# Reading a nanobody interface on a PemK/MazF toxin

A leucine sits on a surface loop of our target, a type II toxin-antitoxin system PemK/MazF family toxin from Bacillales. Around that leucine gather a tyrosine, a tryptophan and a proline from our binder, a nanobody of 121 residues. Every structure and outcome here comes from a model's prediction, and none from an experiment.

Target sequence: MISKVKQGDVWLADVVFKGTRQTKQRPVIIVGNELALDVDVIIAPVTSQQPRNKFDVVLEYWEEAGLLKPSTARTSKIISIHGSELKRHLGVLHNHDLERVLHMCRNLF

Starting nanobody: EVQLLESGGGLVQPGGSLRLSCAASGFTVSSYYMSWVRQAPGKGPEWVSGIDNDDGDGYYADSVKGRFTISRDNSKNTLYLQMNSLRAEDTAVYYCARNGPNDLVPLFDYRGQGTLVTVSS

In silico complex, binder last:
């Protein structure tokens, strides 16, 4: 049994979307370093939509991540959520995609 | 009432071909991400292929890529899976499934009763 989440994990999570006030289930990538916190996790949401800006990352290895088609990580939308919002482990991001996602997350600052 | 009815399964030799059909009623097939999922004896469900609700782009598990082709006929509200170069490990019950609200994850709100494909010498 997995006792804690790890950077690069892909989870189905409840995420609140701007403008609707509704919580929707979406894939998220755990981008936060494991040394940061153990109760809340820092995530980047994943969407089926095309990239909208230079920080969006198209995931090349979507099947290993537990996804059903090519997908986009919205790295400019990173947020902190409580670990209880992680509902189902979907997979693990391939190192190639993770390196690109983390690179873009670092470039936000 | 949403219904999905699979057909076209059967016994085929390795290297052979089959075409599966999924007749849908109660909804428009082209409005949803639709999937084929298979379950081999003693194993859990395995996503095989899906077709996008917009342009109808097909996506495939690595285990079937290059051998299987998903398609749909909107005038018949029917989903298809063309299976070529069949192997013994393709033996399974094949289900047609409609994805739930999120089209990126294998969460299905409806599936059919399945059609058995047996690949055997």
């Amino acid at each position: 049994m997995i006792s804690k989440v790890k950077q690069g994990d892909v989870w189905l999570a409840d995420v609140v979307f701007k403008g609707t006030r509704q919580t929707k289930q979406r894939p998220v990538i755990i981008v936060g370093n494991e040394l940061a916190l153990d109760v809340d996790v820092i995530i980047a949401p994943v969407t089926s939509q095309q990239p909208r800006n230079k920080f969006d990352v198209v995931l090349e290895y979507w099947e290993e991540a537990g996804l059903l088609k090519p997908s986009t990580a919205r790295t400019s939308k990173i947020i902190s959520i409580h670990g209880s919002e992680l509902k189902r482990h979907l997979g693990v991001l391939h190192n190639h995609d993770l390196e690109r996602v983390l690179h873009m997350c670092r470039n936000l600052f | 009432e949403v219904q999905l009815l699979e057909s076209g399964g059967g016994l085929v030799q390795p290297g052979g071909s089959l075409r599966l059909s999924c007749a849908a009623s109660g909804f428009t097939v082209s409005s949803y991400y639709m999937s084929w999922v298979r379950q081999a004896p003693g194993k859990g469900p395995e996503w095989v292929s899906g077709i996008d609700n917009d342009d109808g782009d097909g996506y495939y598990a690595d285990s079937v890529k290059g051998r299987f082709t998903i398609s749909r006929d909107n005038s018949k509200n029917t989903l298809y899976l063309q299976m070529n170069s069949l192997r013994a490990e393709d033996t399974a019950v094949y289900y047609c499934a409609r994805n739930g609200p999120n089209d990126l994850v294998p969460l299905f709100d409806y599936r059919g009763q399945g059609t058995l494909v047996t690949v055997s010498s």

Numbering runs sequentially along each chain and follows no antibody scheme. The leucine is target L68, with K69 beside it. At the start, the binder's Y33 in CDR1, W47 in the framework and P106 in CDR3 rest against L68, while its D52 and D103 form salt bridges with K69.

We compare each candidate with the parent sequence, meaning the best design so far. A swap is carried forward only if it improves on that parent.

## S35→F

Problem: Does S35→F in CDR1 make the nanobody a weaker binder?

Solution: Yes, it is predicted to be far weaker. Binder S35 only grazes target L68, and with phenylalanine there is no reliable model of the complex. A likely reading is that the position lacks room for a ring.

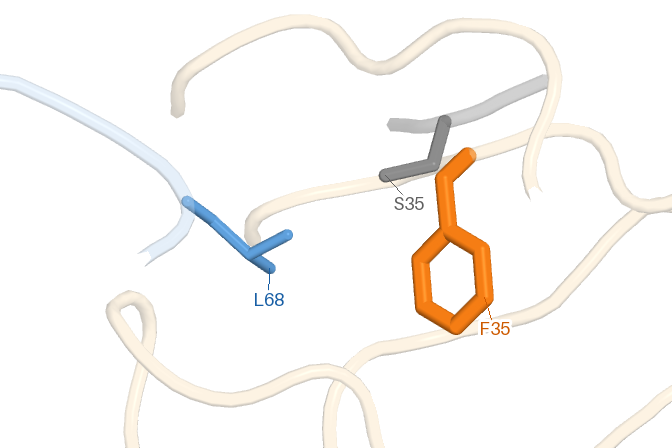
S35→F beside target L68, with the old side chain in gray, the new one in orange and target residues in blue. The close-ups each come from a single predicted structure, whose polar contacts are dashed; the text counts only contacts that most of the models share.

## S35→W

Problem: Up, down or flat: where does binding go after S35→W?

Solution: Far down, in the prediction. Serine's light touch on target L68 gives way to a complex that cannot be placed with confidence. Both aromatic swaps fail, which suggests that a sparse contact need not mean an empty pocket.

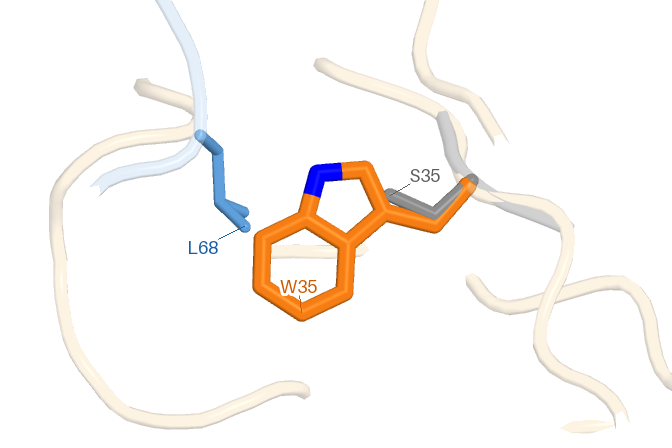
S35→W near target L68, with the variant laid onto the earlier design's pose.

## Y33→E

Problem: What does Y33→E in CDR1 do to binding?

Solution: It greatly weakens predicted binding. Binder Y33 hydrogen-bonds to the backbone of target L68 and lies against L68 and K69. Glutamate might seem a natural partner for that lysine, yet it yields no dependable pose. Presumably a charge cannot replace the ring and its hydroxyl.

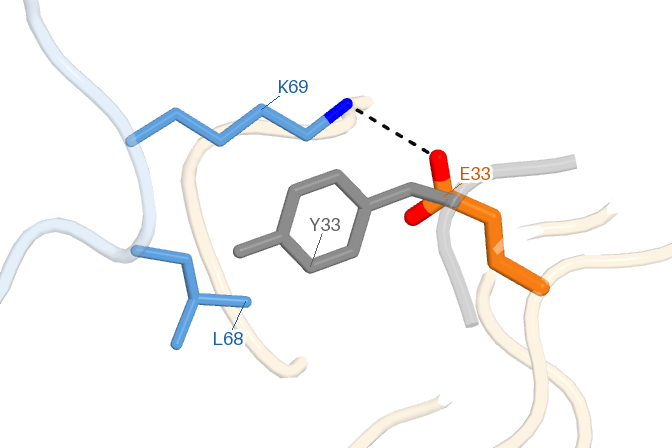
Y33→E with target L68 and K69.

## D57→S

Problem: How would you characterise the outcome of D57→S in CDR2?

Solution: Improved binding is predicted, and S57 joins the parent sequence. Neither aspartate nor serine keeps a steady contact with the target, so contacts do not explain the gain. Removing a charge from an aspartate-rich loop may help indirectly, but that is conjecture.

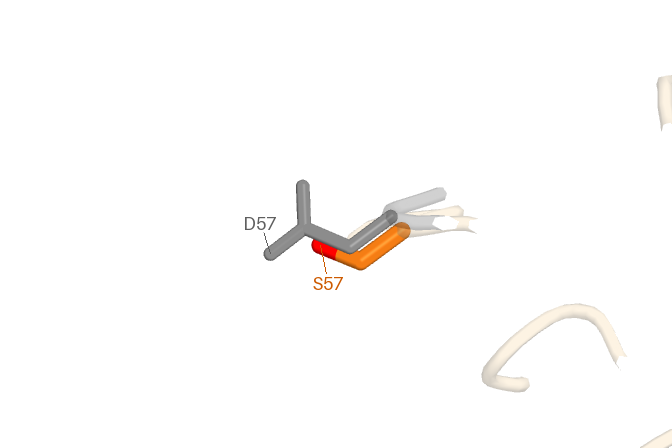
D57→S, with no target residue close enough to be drawn.

## D103→W

Problem: Is D103→W in CDR3 deleterious to binding?

Solution: Yes, it is computed to be deleterious. Binder D103 leans on target K69 and forms a salt bridge with it, whereas tryptophan merely brushes target S48. Elsewhere, binder D62 stops packing against target E63. The large ring apparently offers little in return for the lost charge pair.

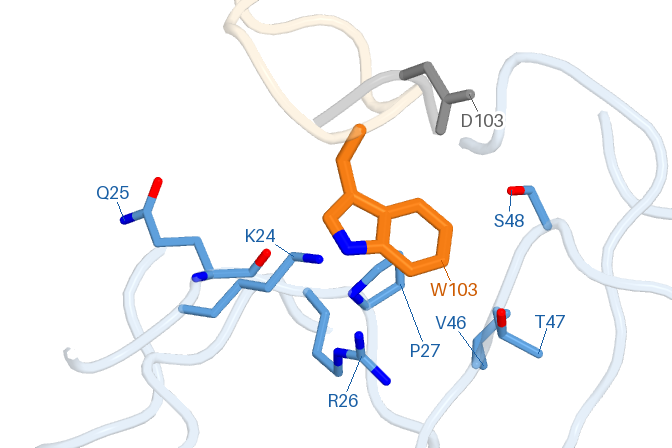
D103→W with target residues K24 to P27 and V46 to S48.

## L107→R

Problem: Is the CDR3 candidate L107→R better than, worse than or the same as the parent sequence?

Solution: Worse, by prediction. In the parent, binder L107 nestles against target L12 and R88, both on strands. Arginine gives no trustworthy pose, perhaps because it spoils a hydrophobic contact and brings a positive charge close to R88.

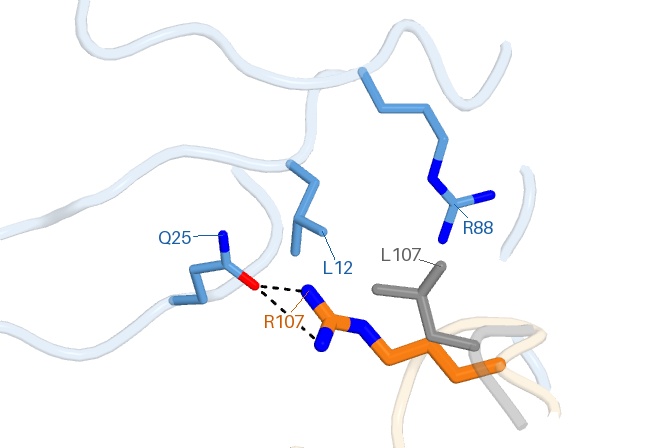
L107→R with target L12, Q25 and R88.

## Y33→G

Problem: Does Y33→G weaken the nanobody's hold on the target?

Solution: Yes, the expected hold is much weaker. Glycine removes the side chain that covers target L68 and K69 and bonds to the L68 backbone, and no convincing complex emerges. Taken with glutamate, this suggests that the trouble lies in losing tyrosine, whether or not a charge arrives.

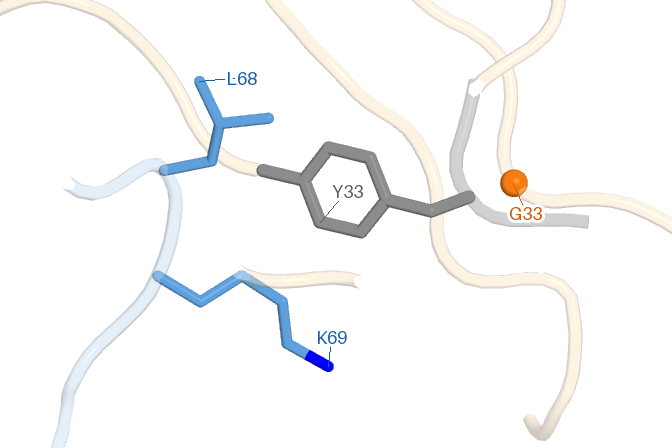
Y33→G with target L68 and K69.

## N102→F

Problem: Is binding up, down or flat after N102→F in CDR3?

Solution: Down, as modelled. Binder N102 makes a hydrogen bond to the backbone of target Q25, and phenylalanine replaces that bond with packing on the same residue. The ring's contact seems too little to repay the loss.

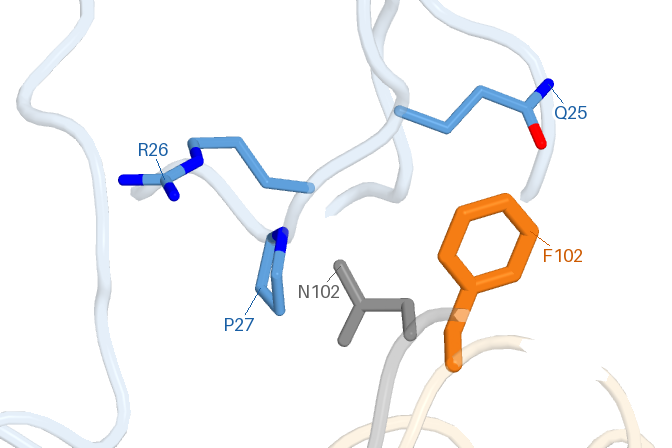
N102→F with target Q25, R26 and P27.

## N102→I

Problem: What does N102→I do to binding?

Solution: It strengthens predicted binding, so I102 is carried forward with S57. Isoleucine also gives up the backbone bond, but it meets both target Q25 and L12. Its compact, branched shape may suit this strand surface better than a flat ring does.

Next door, binder D103 gains a hydrogen bond to target S48 and loses its packing and salt bridge with K69. The benefit may therefore involve the loop as well as the new side chain.

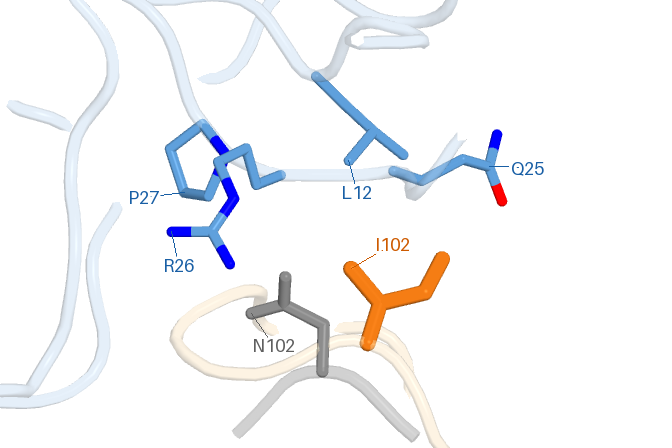
N102→I with target L12, Q25, R26 and P27.

## L104→N

Problem: How would you describe binding after L104→N in CDR3?

Solution: Improved, in the prediction, and N104 enters the parent sequence. Leucine contacts target P27, V46, T47, S48, K69 and S71. Asparagine packs only against S48 and K69, but it keeps the backbone-to-backbone bond with target L68 and adds a hydrogen bond to S71.

Meanwhile, binder D103 regains its salt bridge to target K69, and the backbone of binder P106 bonds to target R88. Binder I102 lets go of target L12, and binder L107 of R88. Well-placed polar contacts appear to outweigh the packing given up.

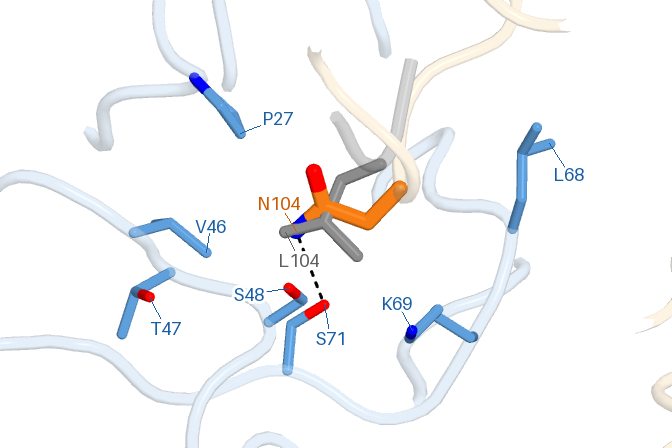
L104→N with target P27, V46, T47, S48, L68, K69 and S71.

## D103→Q

Problem: Is D103→Q harmful to binding?

Solution: Yes, it is predicted to be harmful. Binder D103 now holds both a hydrogen bond to target S48 and a salt bridge with K69. Glutamine only skims target S48, L68 and K69. It is polar, but probably too long or too lacking in charge to do the same job.

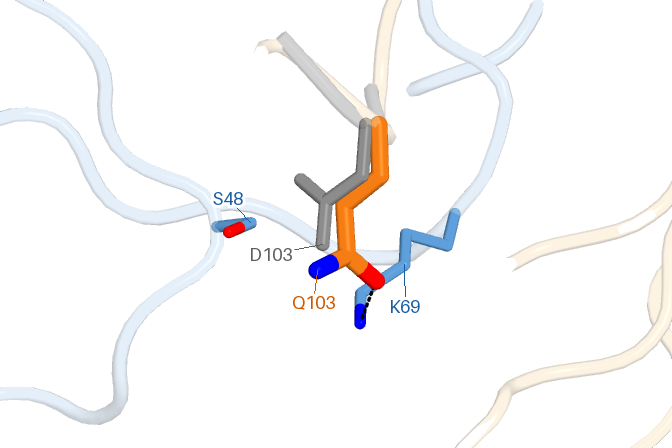
D103→Q with target S48 and K69.

## N104→I

Problem: Can you tell me whether N104→I binds better than, worse than or the same as the parent sequence?

Solution: Worse, as computed. Isoleucine keeps the backbone bond with target L68 and extends the packing to P27 and T47, but loses the hydrogen bond to S71. Also gone are binder Y33's packing on target K69, binder D103's bond to S48 and binder P106's bond to R88. With leucine and isoleucine both behind asparagine, this serine-flanked spot seems to prefer a hydrogen-bonding partner.

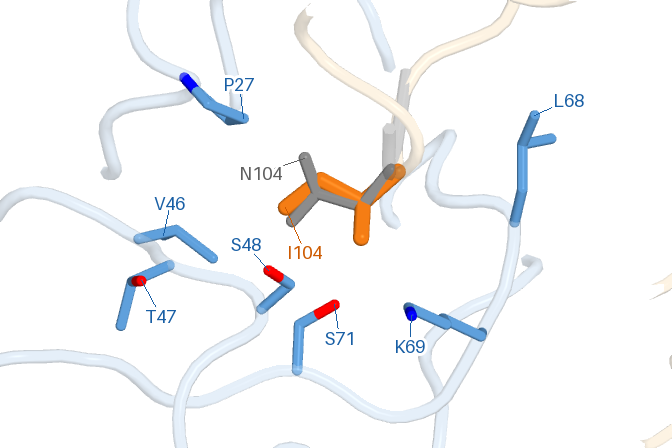
N104→I with target P27, V46, T47, S48, L68, K69 and S71.

## D52→G

Problem: Does D52→G in CDR2 make a weaker binder?

Solution: No, predicted binding is about unchanged, and the parent keeps D52. The aspartate forms a salt bridge with target K69, while glycine makes no lasting contact. That bridge appears dispensable, possibly because binder D103 also pairs with the lysine.

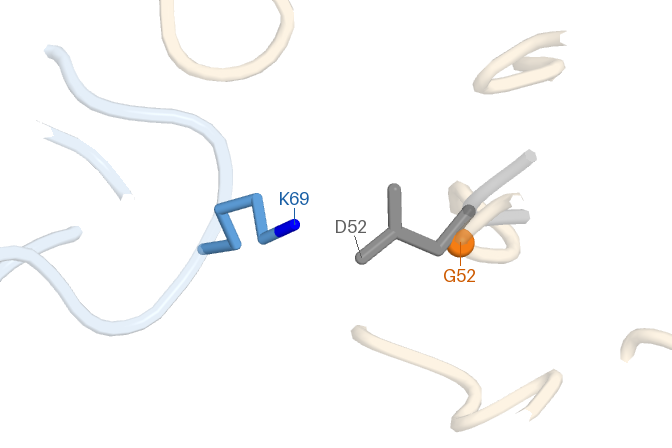
D52→G with target K69.

## D52→E

Problem: Up, down or flat: what follows D52→E?

Solution: Roughly flat in the prediction, so D52 stays. Glutamate preserves the salt bridge and adds packing against target K69, while binder Y33 loses its packing on target L68. Since neither removing nor lengthening the acid matters much, the position looks tolerant.

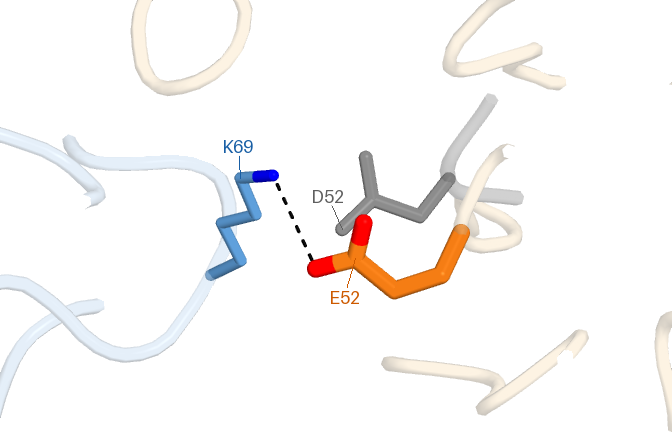
D52→E with target K69.

## P106→Q

Problem: What does P106→Q in CDR3 do to binding?

Solution: It sharply weakens modelled binding. Proline rests on target L68 and bonds through its backbone to target R88. Glutamine does both as well, so the contacts leave the drop unexplained. Proline's ring restricts the backbone, and it may be holding CDR3 in a useful shape.

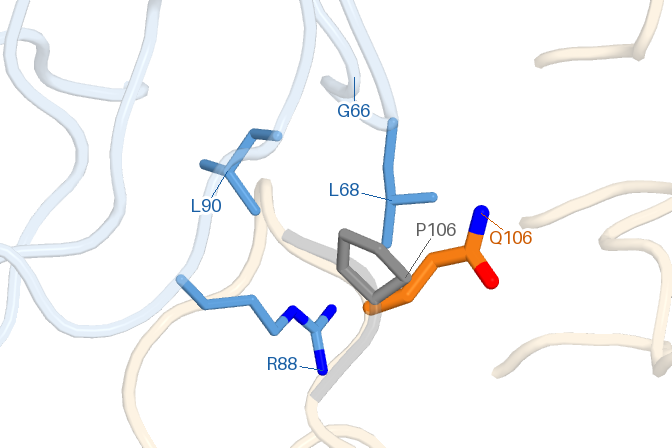
P106→Q with target G66, L68, R88 and L90.

## P106→E

Problem: How would you characterise the outcome of P106→E?

Solution: Severely impaired binding is expected. In place of proline's contacts with target L68 and R88, we get no credible pose. Any attraction between glutamate and R88 seems unable to make up for losing the proline.

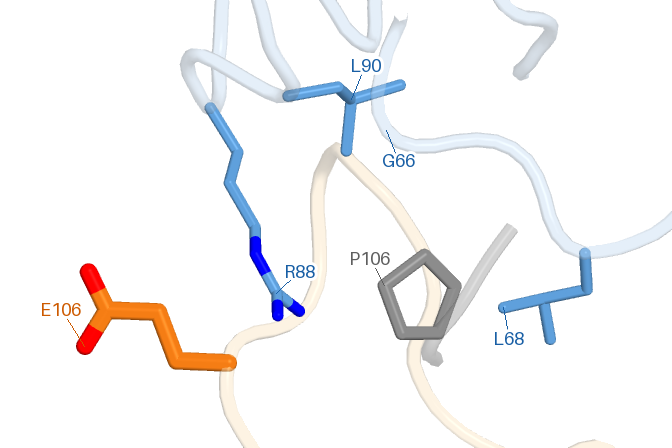
P106→E laid onto the earlier design's pose, with target G66, L68, R88 and L90.

## P106→W

Problem: Is P106→W deleterious to binding?

Solution: Yes, strongly so in the prediction. Tryptophan could in principle offer target L68 a hydrophobic surface, as proline does, but the complex is too uncertain to read. Polar, acidic and aromatic replacements all fare badly, which points to proline's compact shape or rigidity.

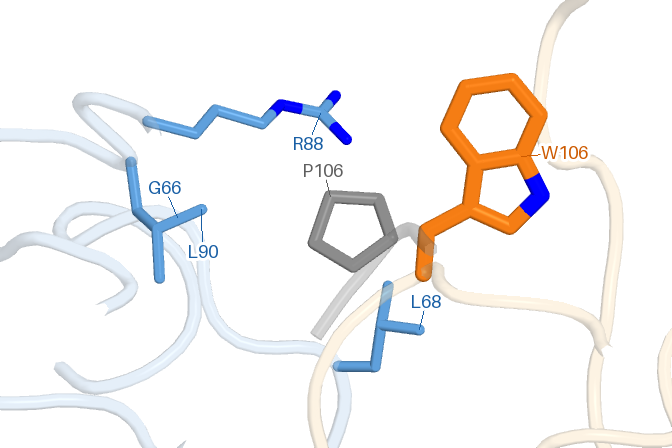
P106→W with target G66, L68, R88 and L90.

## D103→G

Problem: Is D103→G better than, worse than or the same as the parent sequence?

Solution: Far worse, by prediction. The hydrogen bond to target S48 and the salt bridge with K69 disappear, leaving a glancing contact with L68. As with tryptophan and glutamine, losing aspartate's polar contacts is the likely cost, and glycine may also loosen the loop.

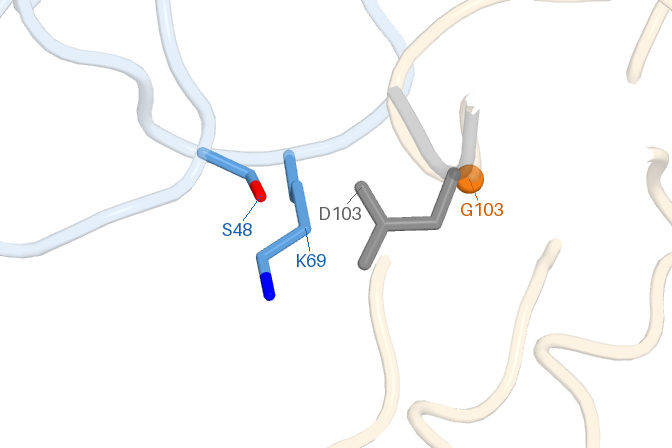
D103→G with target S48 and K69.

## The design with D57→S, N102→I and L104→N

The best candidate overall carries these three swaps. Its predicted binding is far better than that of the starting nanobody, and its interface is modelled with confidence.

Final sequence: EVQLLESGGGLVQPGGSLRLSCAASGFTVSSYYMSWVRQAPGKGPEWVSGIDNDDGSGYYADSVKGRFTISRDNSKNTLYLQMNSLRAEDTAVYYCARNGPIDNVPLFDYRGQGTLVTVSS

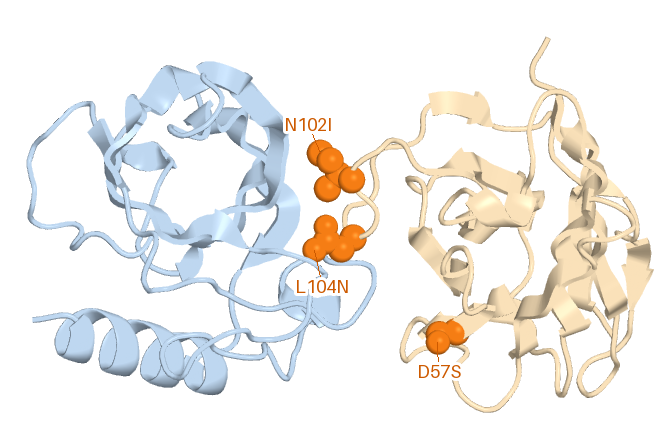
The whole final complex, with the target in pale blue, the binder in pale orange and the side chains that differ from the start as orange spheres.

## What does this target want from a binder?

The predictions favor a binder that closes around target L68 and K69. They call for tyrosine at binder position 33, to cover both residues and bond to the loop's backbone, and for proline at 106, against L68. They also favor short polar side chains in CDR3: aspartate at 103 for target S48 and K69, and asparagine at 104 for target S71.

Toward the target's strands, aliphatic side chains come out ahead, with binder I102 on Q25 and binder L107 on L12. Away from direct contact, serine is preferred to aspartate at binder position 57, while position 52 accepts glycine or either acid. Binder W47, Y59, D62 and V105 also touch the target, but no swap tests them.

The predictions argue against aromatic bulk at binder positions 35, 102 and 103, against arginine at 107, and against giving up Y33, D103 or P106. At 104, they favor keeping the hydrogen bond over gaining broader hydrophobic contact.